The surface covered by the binder ran across helices, loops and a β-strand of the target, an SprT-like family protein from Prevotellaceae, and was rich in phenylalanine, leucine and proline. The binder was a 70-residue miniprotein. All structures and binding effects described here, however reasonable they look, were computed rather than measured.

Target sequence: MKEQIHEKGIIPTEKDIFNRFYEYNSSFFQNKLPIPFFVIIHTRKTIGRFTCDYSENGDIKNPIIEISDRYEYTETQLKDIIIHEMLHYYLYYTHQNETQEHGKRWKQLAFFFNEKFGTNIQIKTDTNFIKETKNKKNWLLSNLFSK

Starting binder: EPKRLYDAQYVFVEAEKDEDGNVIVRHIAHFASGKVKEKEFKLVGDIDENSEKFRDRIIEVMKELGKEEQ

This is the structural model for those sequences.
Amino acid sequence: MKEQIHEKGIIPTEKDIFNRFYEYNSSFFQNKLPIPFFVIIHTRKTIGRFTCDYSENGDIKNPIIEISDRYEYTETQLKDIIIHEMLHYYLYYTHQNETQEHGKRWKQLAFFFNEKFGTNIQIKTDTNFIKETKNKKNWLLSNLFSK
Amino acid sequence: EPKRLYDAQYVFVEAEKDEDGNVIVRHIAHFASGKVKEKEFKLVGDIDENSEKFRDRIIEVMKELGKEEQ
């Protein structure tokens, strides 16, 4: 009979996302992605999100990666959702983004990552397998960033 | 080394209500040098009625604090 190992979950902060972004950018994106803003969102509705604006010359500006702290992630789960948003960022940054949010190019990248690097990047992350966090006061901002 | 669009590596943001029901927001910008800059401000009014205004202000302060002074 196997003894179940208790794994500590990660309730992410902006620092946690930055540190992992920095590592993954180096490991998987050749350090090509400029460091974006990191926002912790406080909703179960959306686990992660990428947004940006455009400058007058068509370059992206104000890139933001948003990650929910309503879940306690394993390291593997957190990696998968951060890279999910980094794929969006990469396509926008390289002018390869499509009208569909999870269009053909995004799907091809996600498939490549899953096959090559053993990630489990999903179009819609199944949150049934992710532990939910308990209440925290930072959730006062939840309505502002959940859109 | 990756390109930086802003001088800060990340900006930590937290909020709590004061005794009058207003939202007190604190930003803490962390820089590669080890420098830390912070700003605290009050958002007055109902959060549901002013949500876009409050979000825009929080993002504006994040951008402002994440740059070095001119």

The binder's N-terminal loop lay around target P34 and I35, its first strand reached from target F18 to L140 and L141, and its helix met target F37, L144 and F145. Each variant carried replacements in the binder and was compared with the incumbent, the best design up to that point, from which it was made.

## Variant 1: Y10I

Binder Y10, in the first strand, rested against target E14, K15 and F18. With isoleucine in its place, predicted binding was greatly reduced, and the binder could not be placed reliably. A short, branched side chain probably could not cover this helical patch as a broad aromatic ring did.

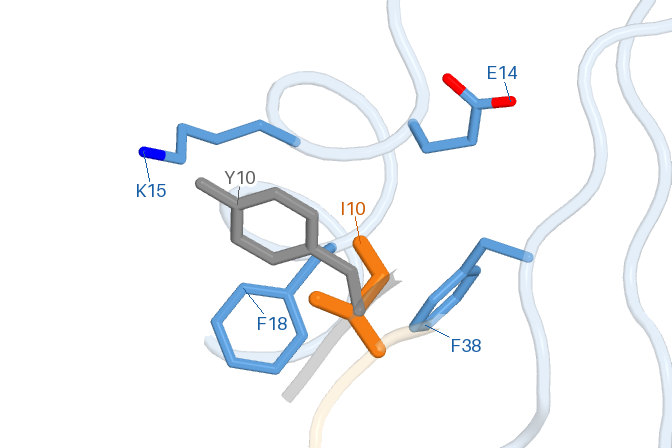
Y10I near target E14, K15, F18 and F38, with the old side chain gray, the new one orange and target residues blue. Here and below, any dashes link polar atoms that lie close in one sampled model; a bond that most other predictions lack is treated as absent in the text.

## Variant 2: K3R, V11M, K17R

In the binder's loop, K3 touched target P34 and made a backbone hydrogen bond with I35. In its strand, V11 grazed target E14 and F38, and K17 lay on target L140. The calculation disfavored the combination.

R3 kept the lysine's contacts and M11 reached target F37, but R17 found no stable partner and Y10 left target E14. The losses along the strand may have outweighed the gains, though no replacement was tested alone.

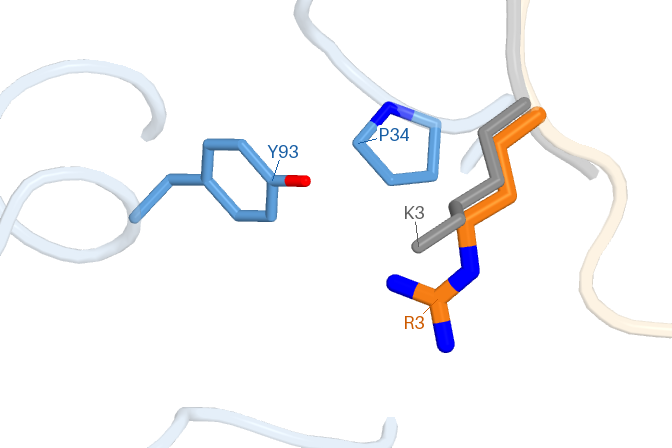
K3R beside target P34 and Y93.

## Variant 3: L5M, Y6F, I59R

Binder loop residue L5 sat against target P34 and P63, while Y6 touched target F37 and hydrogen-bonded to N62. Helix residue I59 met target F145. Predicted binding was sharply reduced, and no dependable arrangement emerged. Removing the tyrosine hydroxyl or bringing a charge to a nonpolar contact could each have contributed.

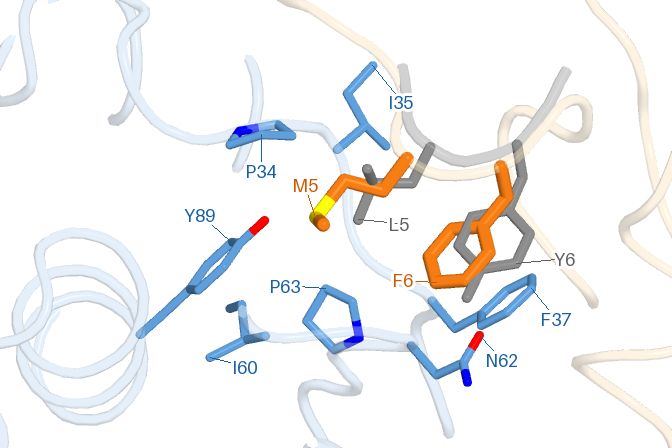
L5M and Y6F among target P34, F37, N62 and P63.

## Variant 4: L5F, V11F, I58E

Binder L5 contacted target P34 and P63, V11 brushed target E14 and F38, and helix residue I58 only just reached target L141, L144 and F145. This variant reduced predicted binding.

The binder shifted, with F5 spreading onto target I60, K61, Y89 and Y93 and F11 meeting target F37. New salt bridges formed, but the strand lost contacts and E58 ended up near target E14. Repulsion between these glutamates was one possible cost.

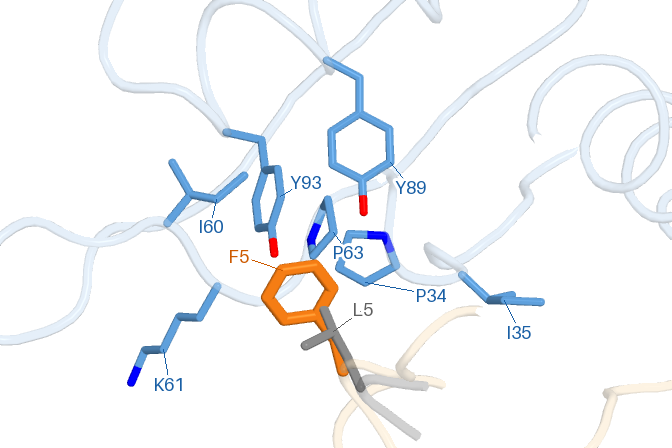
L5F with target P34, I60, K61, P63, Y89 and Y93.

## Variant 5: Y10R

Arginine replaced the binder tyrosine that covered target E14, K15 and F18. The calculation strongly disfavored it and gave no trustworthy placement. Although arginine can pair with glutamate, this site apparently depended on the tyrosine ring, as the isoleucine result had suggested.

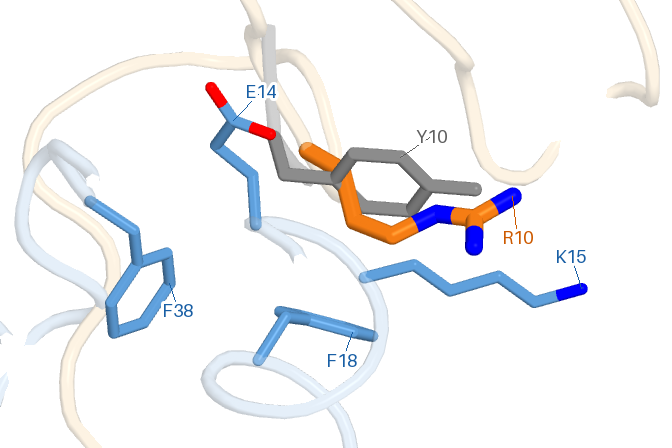
Y10R laid onto the earlier design's pose, near target E14, K15, F18 and F38.

## Variant 6: R4E, Y10H, E14L

Binder R4 skimmed target I35, Y10 occupied the patch around target F18, and the binder's own E14 had no consistent partner. Predicted binding was much reduced, leaving the geometry uncertain. Histidine's smaller, more polar ring may have been another inadequate substitute for tyrosine, although the accompanying replacements could also have mattered.

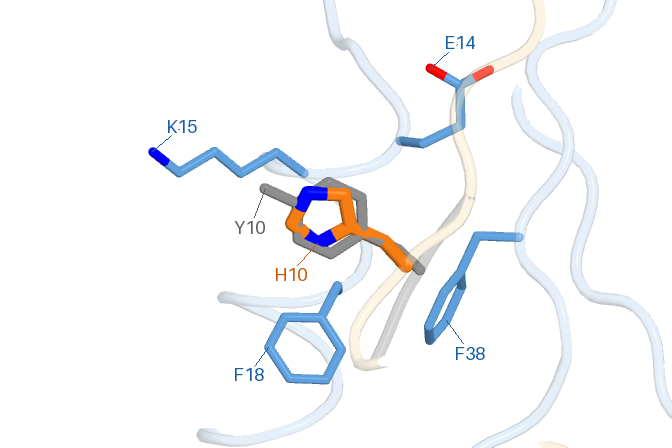
Y10H superimposed on the earlier design's pose, with target E14, K15, F18 and F38.

## Variant 7: I47V, F54W, R55M

On the binder's helix, I47 touched target L140 and L144, F54 touched target L144, and R55 lay against target F145 and the similarly charged K147. Together the replacements were heavily disfavored by the calculation. No reliable complex was available to explain why, but reshaping several side chains may have spoiled the fit against the target's C-terminal segment.

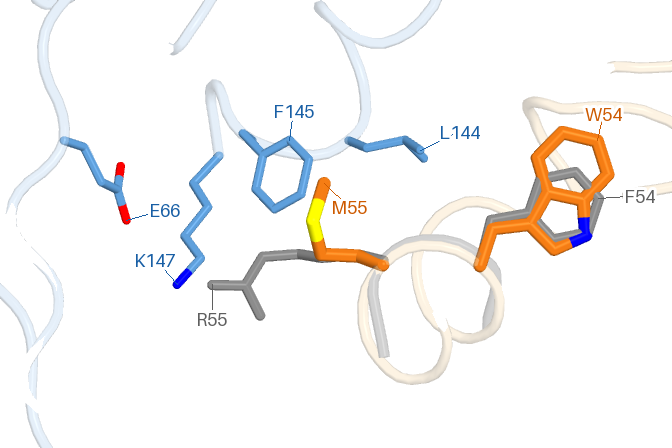
R55M and F54W laid onto the earlier design's pose, near target E66, L144, F145 and K147.

## Variant 8: V13A

Binder V13, in the first strand, made only glancing contact with target E14 and L141. Alanine greatly improved predicted binding, and this variant became the incumbent.

The backbone of A13 now hydrogen-bonded to that of target F38 and I40. Binder E14 gained packing and a hydrogen bond with target H42, while K17 left target L140. The smaller side chain probably let the binder's strand approach closely enough to pair with the target's. A residue with little contact can still stand in the way.

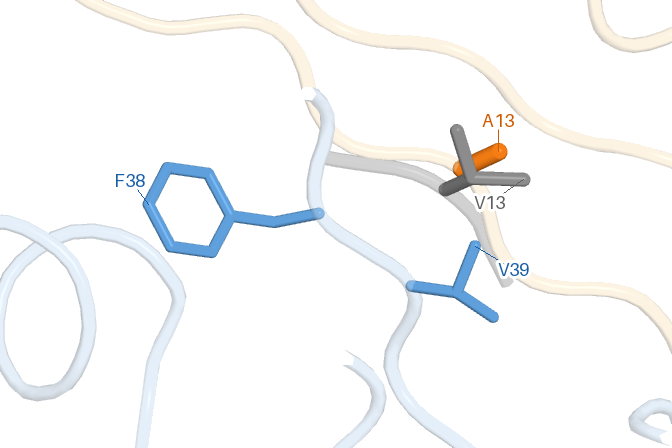
V13A beside target F38 and V39, with the old binder laid onto the new pose.

## Variant 9: I58M

In the new incumbent, binder I58 leaned on target F145. Methionine left predicted binding essentially unchanged and was not kept. M58 had no persistent contact, and V11 came away from target F37, suggesting that the contact at position 58 contributed little.

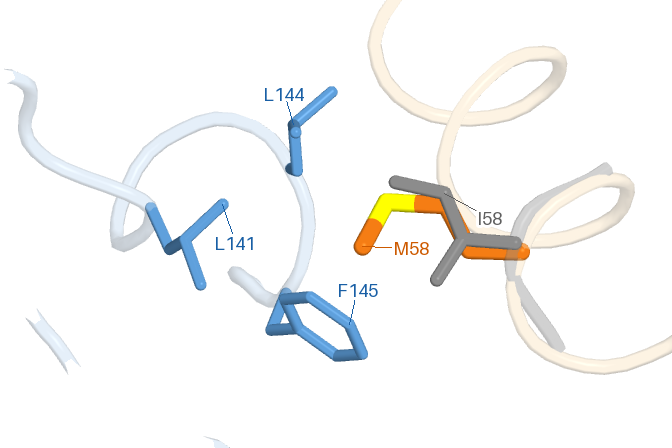
I58M near target L141, L144 and F145.

## Variant 10: E14H, A15L, K17Q

Binder E14 hydrogen-bonded to target H42 but sat near the acidic target residues E14 and D69. Further along the strand, A15 touched target L141 and K17 touched target W139. Predicted binding improved, and all three replacements joined V13A in the incumbent.

H14 hydrogen-bonded to target E14 and rested on I40. L15 nestled against target V39, I41 and F145, with backbone hydrogen bonds to I40 and H42. Q17 contacted target W139 and L141 and bonded to the backbone of L140. Relief of charge repulsion, fuller hydrophobic packing and longer strand pairing were all plausible contributors, but their shares could not be separated.

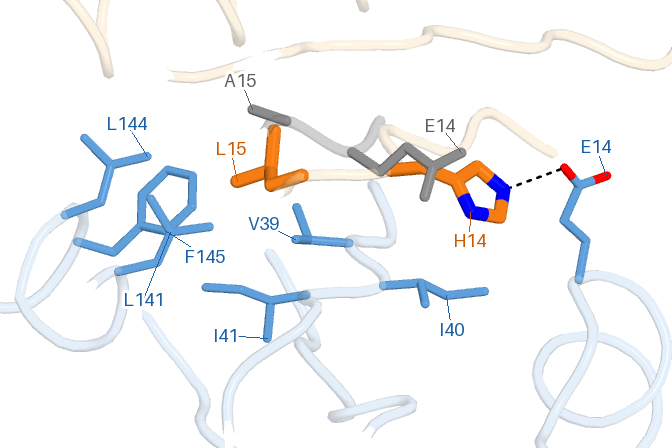
A15L and E14H with target E14, V39, I40, I41 and F145.

## Variant 11: D18E

Binder D18, late in the first strand, hydrogen-bonded through its backbone to target N138. Lengthening it to glutamate made no appreciable difference to predicted binding, so the incumbent stayed. E18 lost that bond and L15 lost some packing, while the binder's helix gained contacts with target I41, T43 and K45, perhaps in compensation.

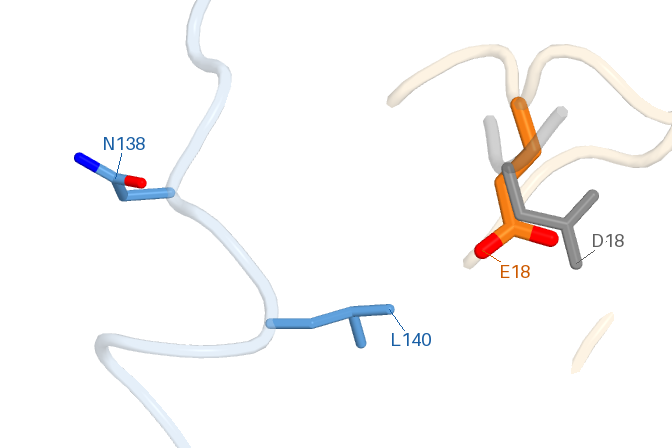
D18E beside target N138 and L140.

## Variant 12: L5F

Binder L5, still against target P34 and P63, was this time replaced alone. Predicted binding was about the same, and leucine was retained. The ring also reached target F37 and I60, so the added contact brought no evident benefit. This tolerance hinted that the other replacements had caused the decline in variant 4, though the background differed.

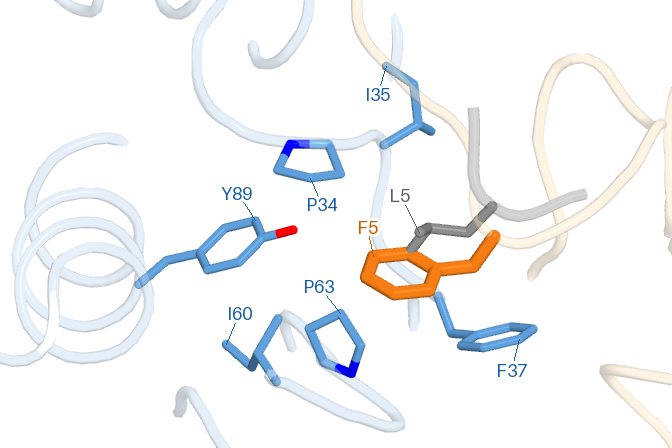
L5F among target P34, F37, I60 and P63.

## Variant 13: I47L

Binder helix residue I47 lay against target L144. The calculation was largely indifferent to its isomer leucine, and the incumbent stood. L47 only brushed target L144, which suggested that close packing here was not critical.

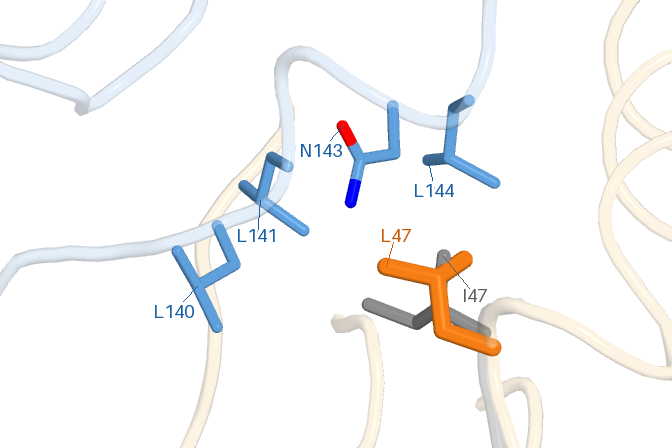
I47L near target L140, L141, N143 and L144.

## Variant 14: F12Y, L15E, R55M

Binder F12 sat among target E14, I17, F18, F38 and I40, and L15 among target V39, I41 and F145. Binder R55 formed a salt bridge with target D53 and touched F145. A large reduction in predicted binding followed.

Y12 kept only target E14 and F38, E15 moved to target L141 and lost its backbone pairing, and M55 traded the salt bridge for nonpolar contact. A carboxylate is costly to bury, making L15E a likely cause, although the other replacements may have shared responsibility.

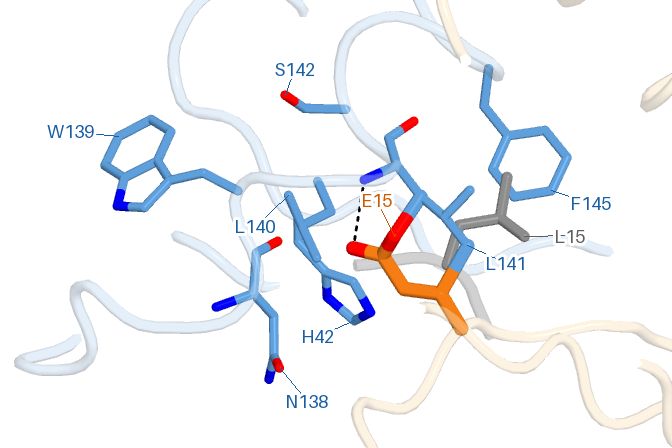
L15E with target H42, W139, L141 and F145.

## Variant 15: E16Q, I28V, K63A

Binder E16 touched target H42 and formed a salt bridge with K136. I28, in the second strand, met target E14, and helix residue K63 touched target F37 and hydrogen-bonded to N62. Predicted binding held roughly steady, and none of the replacements was carried forward.

Q16 and V28 kept their packing, while A63 scarcely reached target F37. The lost polar bonds may have been worth little in competition with water, or were offset by new helix contacts with target I41, T43 and K45.

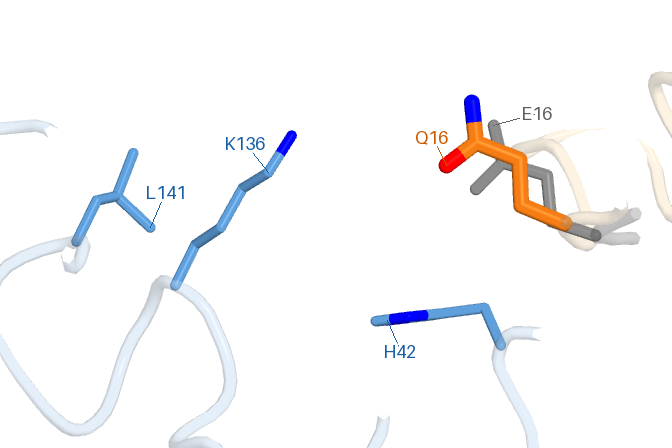
E16Q near target H42, K136 and L141.

## Variant 16: V11W

Binder V11 rested on target F37 and paired through its backbone with F38. Tryptophan was strongly disfavored by the calculation. W11 still touched target F37, but the backbone bond disappeared and binder Y6 lost its hold on target P36. The bulky ring probably wedged the chains apart, consistent with the reductions in the earlier combinations carrying methionine or phenylalanine here.

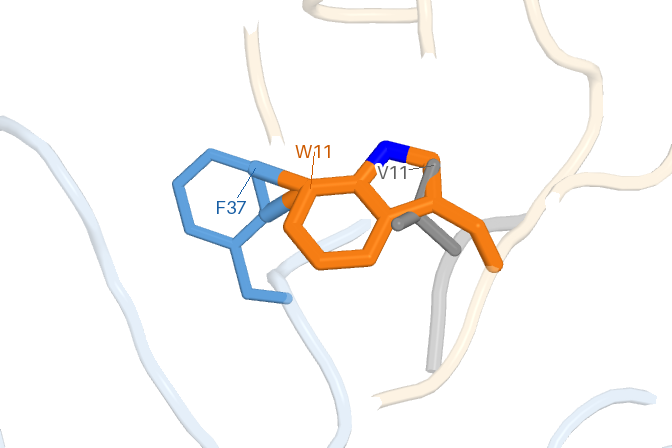
V11W beside target F37.

## Variant 17: F12D, H14D, Q17K

Binder F12 filled the patch around target F18 and F38, H14 hydrogen-bonded to target E14, and Q17 engaged target W139, L140 and L141. These replacements reduced predicted binding substantially.

D12 lost the ring's packing and lay near target E14, D14 made no lasting contact, and K17 touched only target L140. Stripping hydrophobic surface while adding negative charge beside a glutamate was the likely problem, although the individual effects were not isolated.

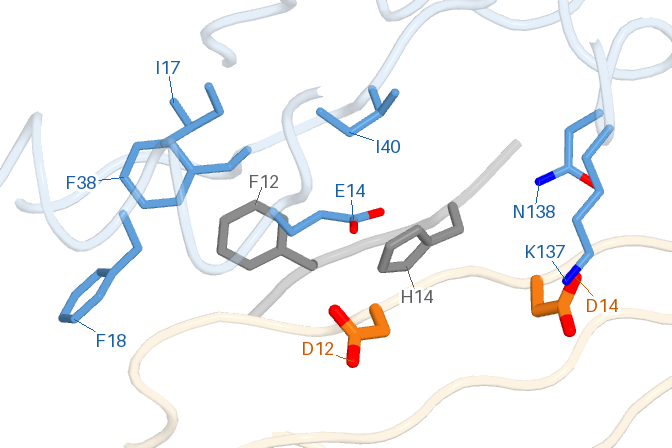
F12D and H14D with target E14, I17, F18, F38 and I40.

## Variant 18: A13I

Binder A13 made backbone hydrogen bonds with target F38 and I40. With isoleucine there, predicted binding was greatly reduced. I13 kept those bonds and added contact with target V39, but binder L15 lost its pairing with the backbone of target I40 and H42, and F12 left target F18. Like the original valine, a β-branched side chain seemed to prevent the strand from settling along its whole length.

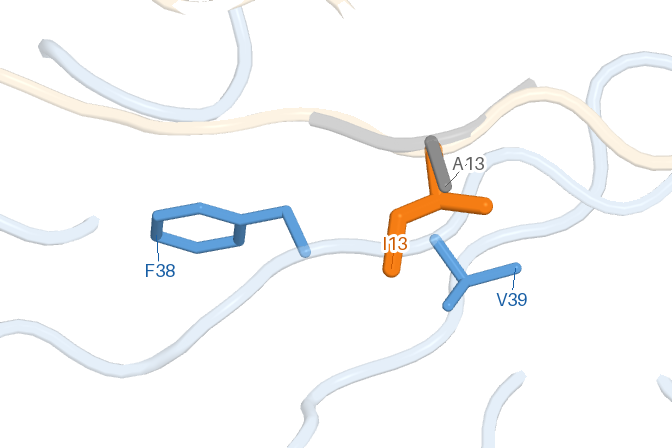
A13I beside target F38 and V39.

## The final design and its lessons

The best design overall was variant 10, which carried V13A, E14H, A15L and K17Q. Its predicted binding was greatly improved over the start, and its interface was modelled with confidence.

Final binder: EPKRLYDAQYVFAHLEQDEDGNVIVRHIAHFASGKVKEKEFKLVGDIDENSEKFRDRIIEVMKELGKEEQ

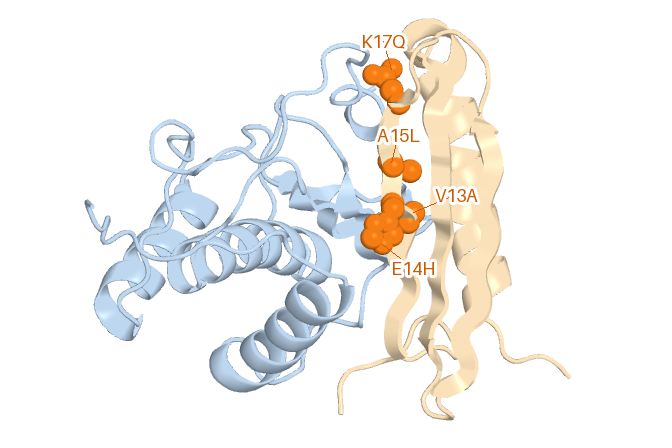
The whole final complex, with the target pale blue, the binder pale orange and side chains that differ from the start as orange spheres.

The predictions favored a binder whose first strand paired, backbone to backbone, with target F38, I40 and H42. They preferred compact valine at binder position 11 and, most clearly, small alanine at 13. Around this pairing, the favored design placed aromatic Y10 and F12 near target F18, hydrophobic L15 against target V39, I41 and F145, and polar H14 and Q17 where they could hydrogen-bond to target E14 and the L140 backbone. The evidence for positions 12, 14, 15 and 17 came only from combined replacements.

The binder's loop and helix supplied flanking contacts, and the calculation tolerated modest changes at positions 5, 16, 18, 28, 47 and 58, as well as alanine at 63. It disfavored each attempt to replace Y10, combinations that put acidic side chains at 12, 14 or 15, and added bulk at 11 or 13, where a larger side chain came at the expense of backbone pairing.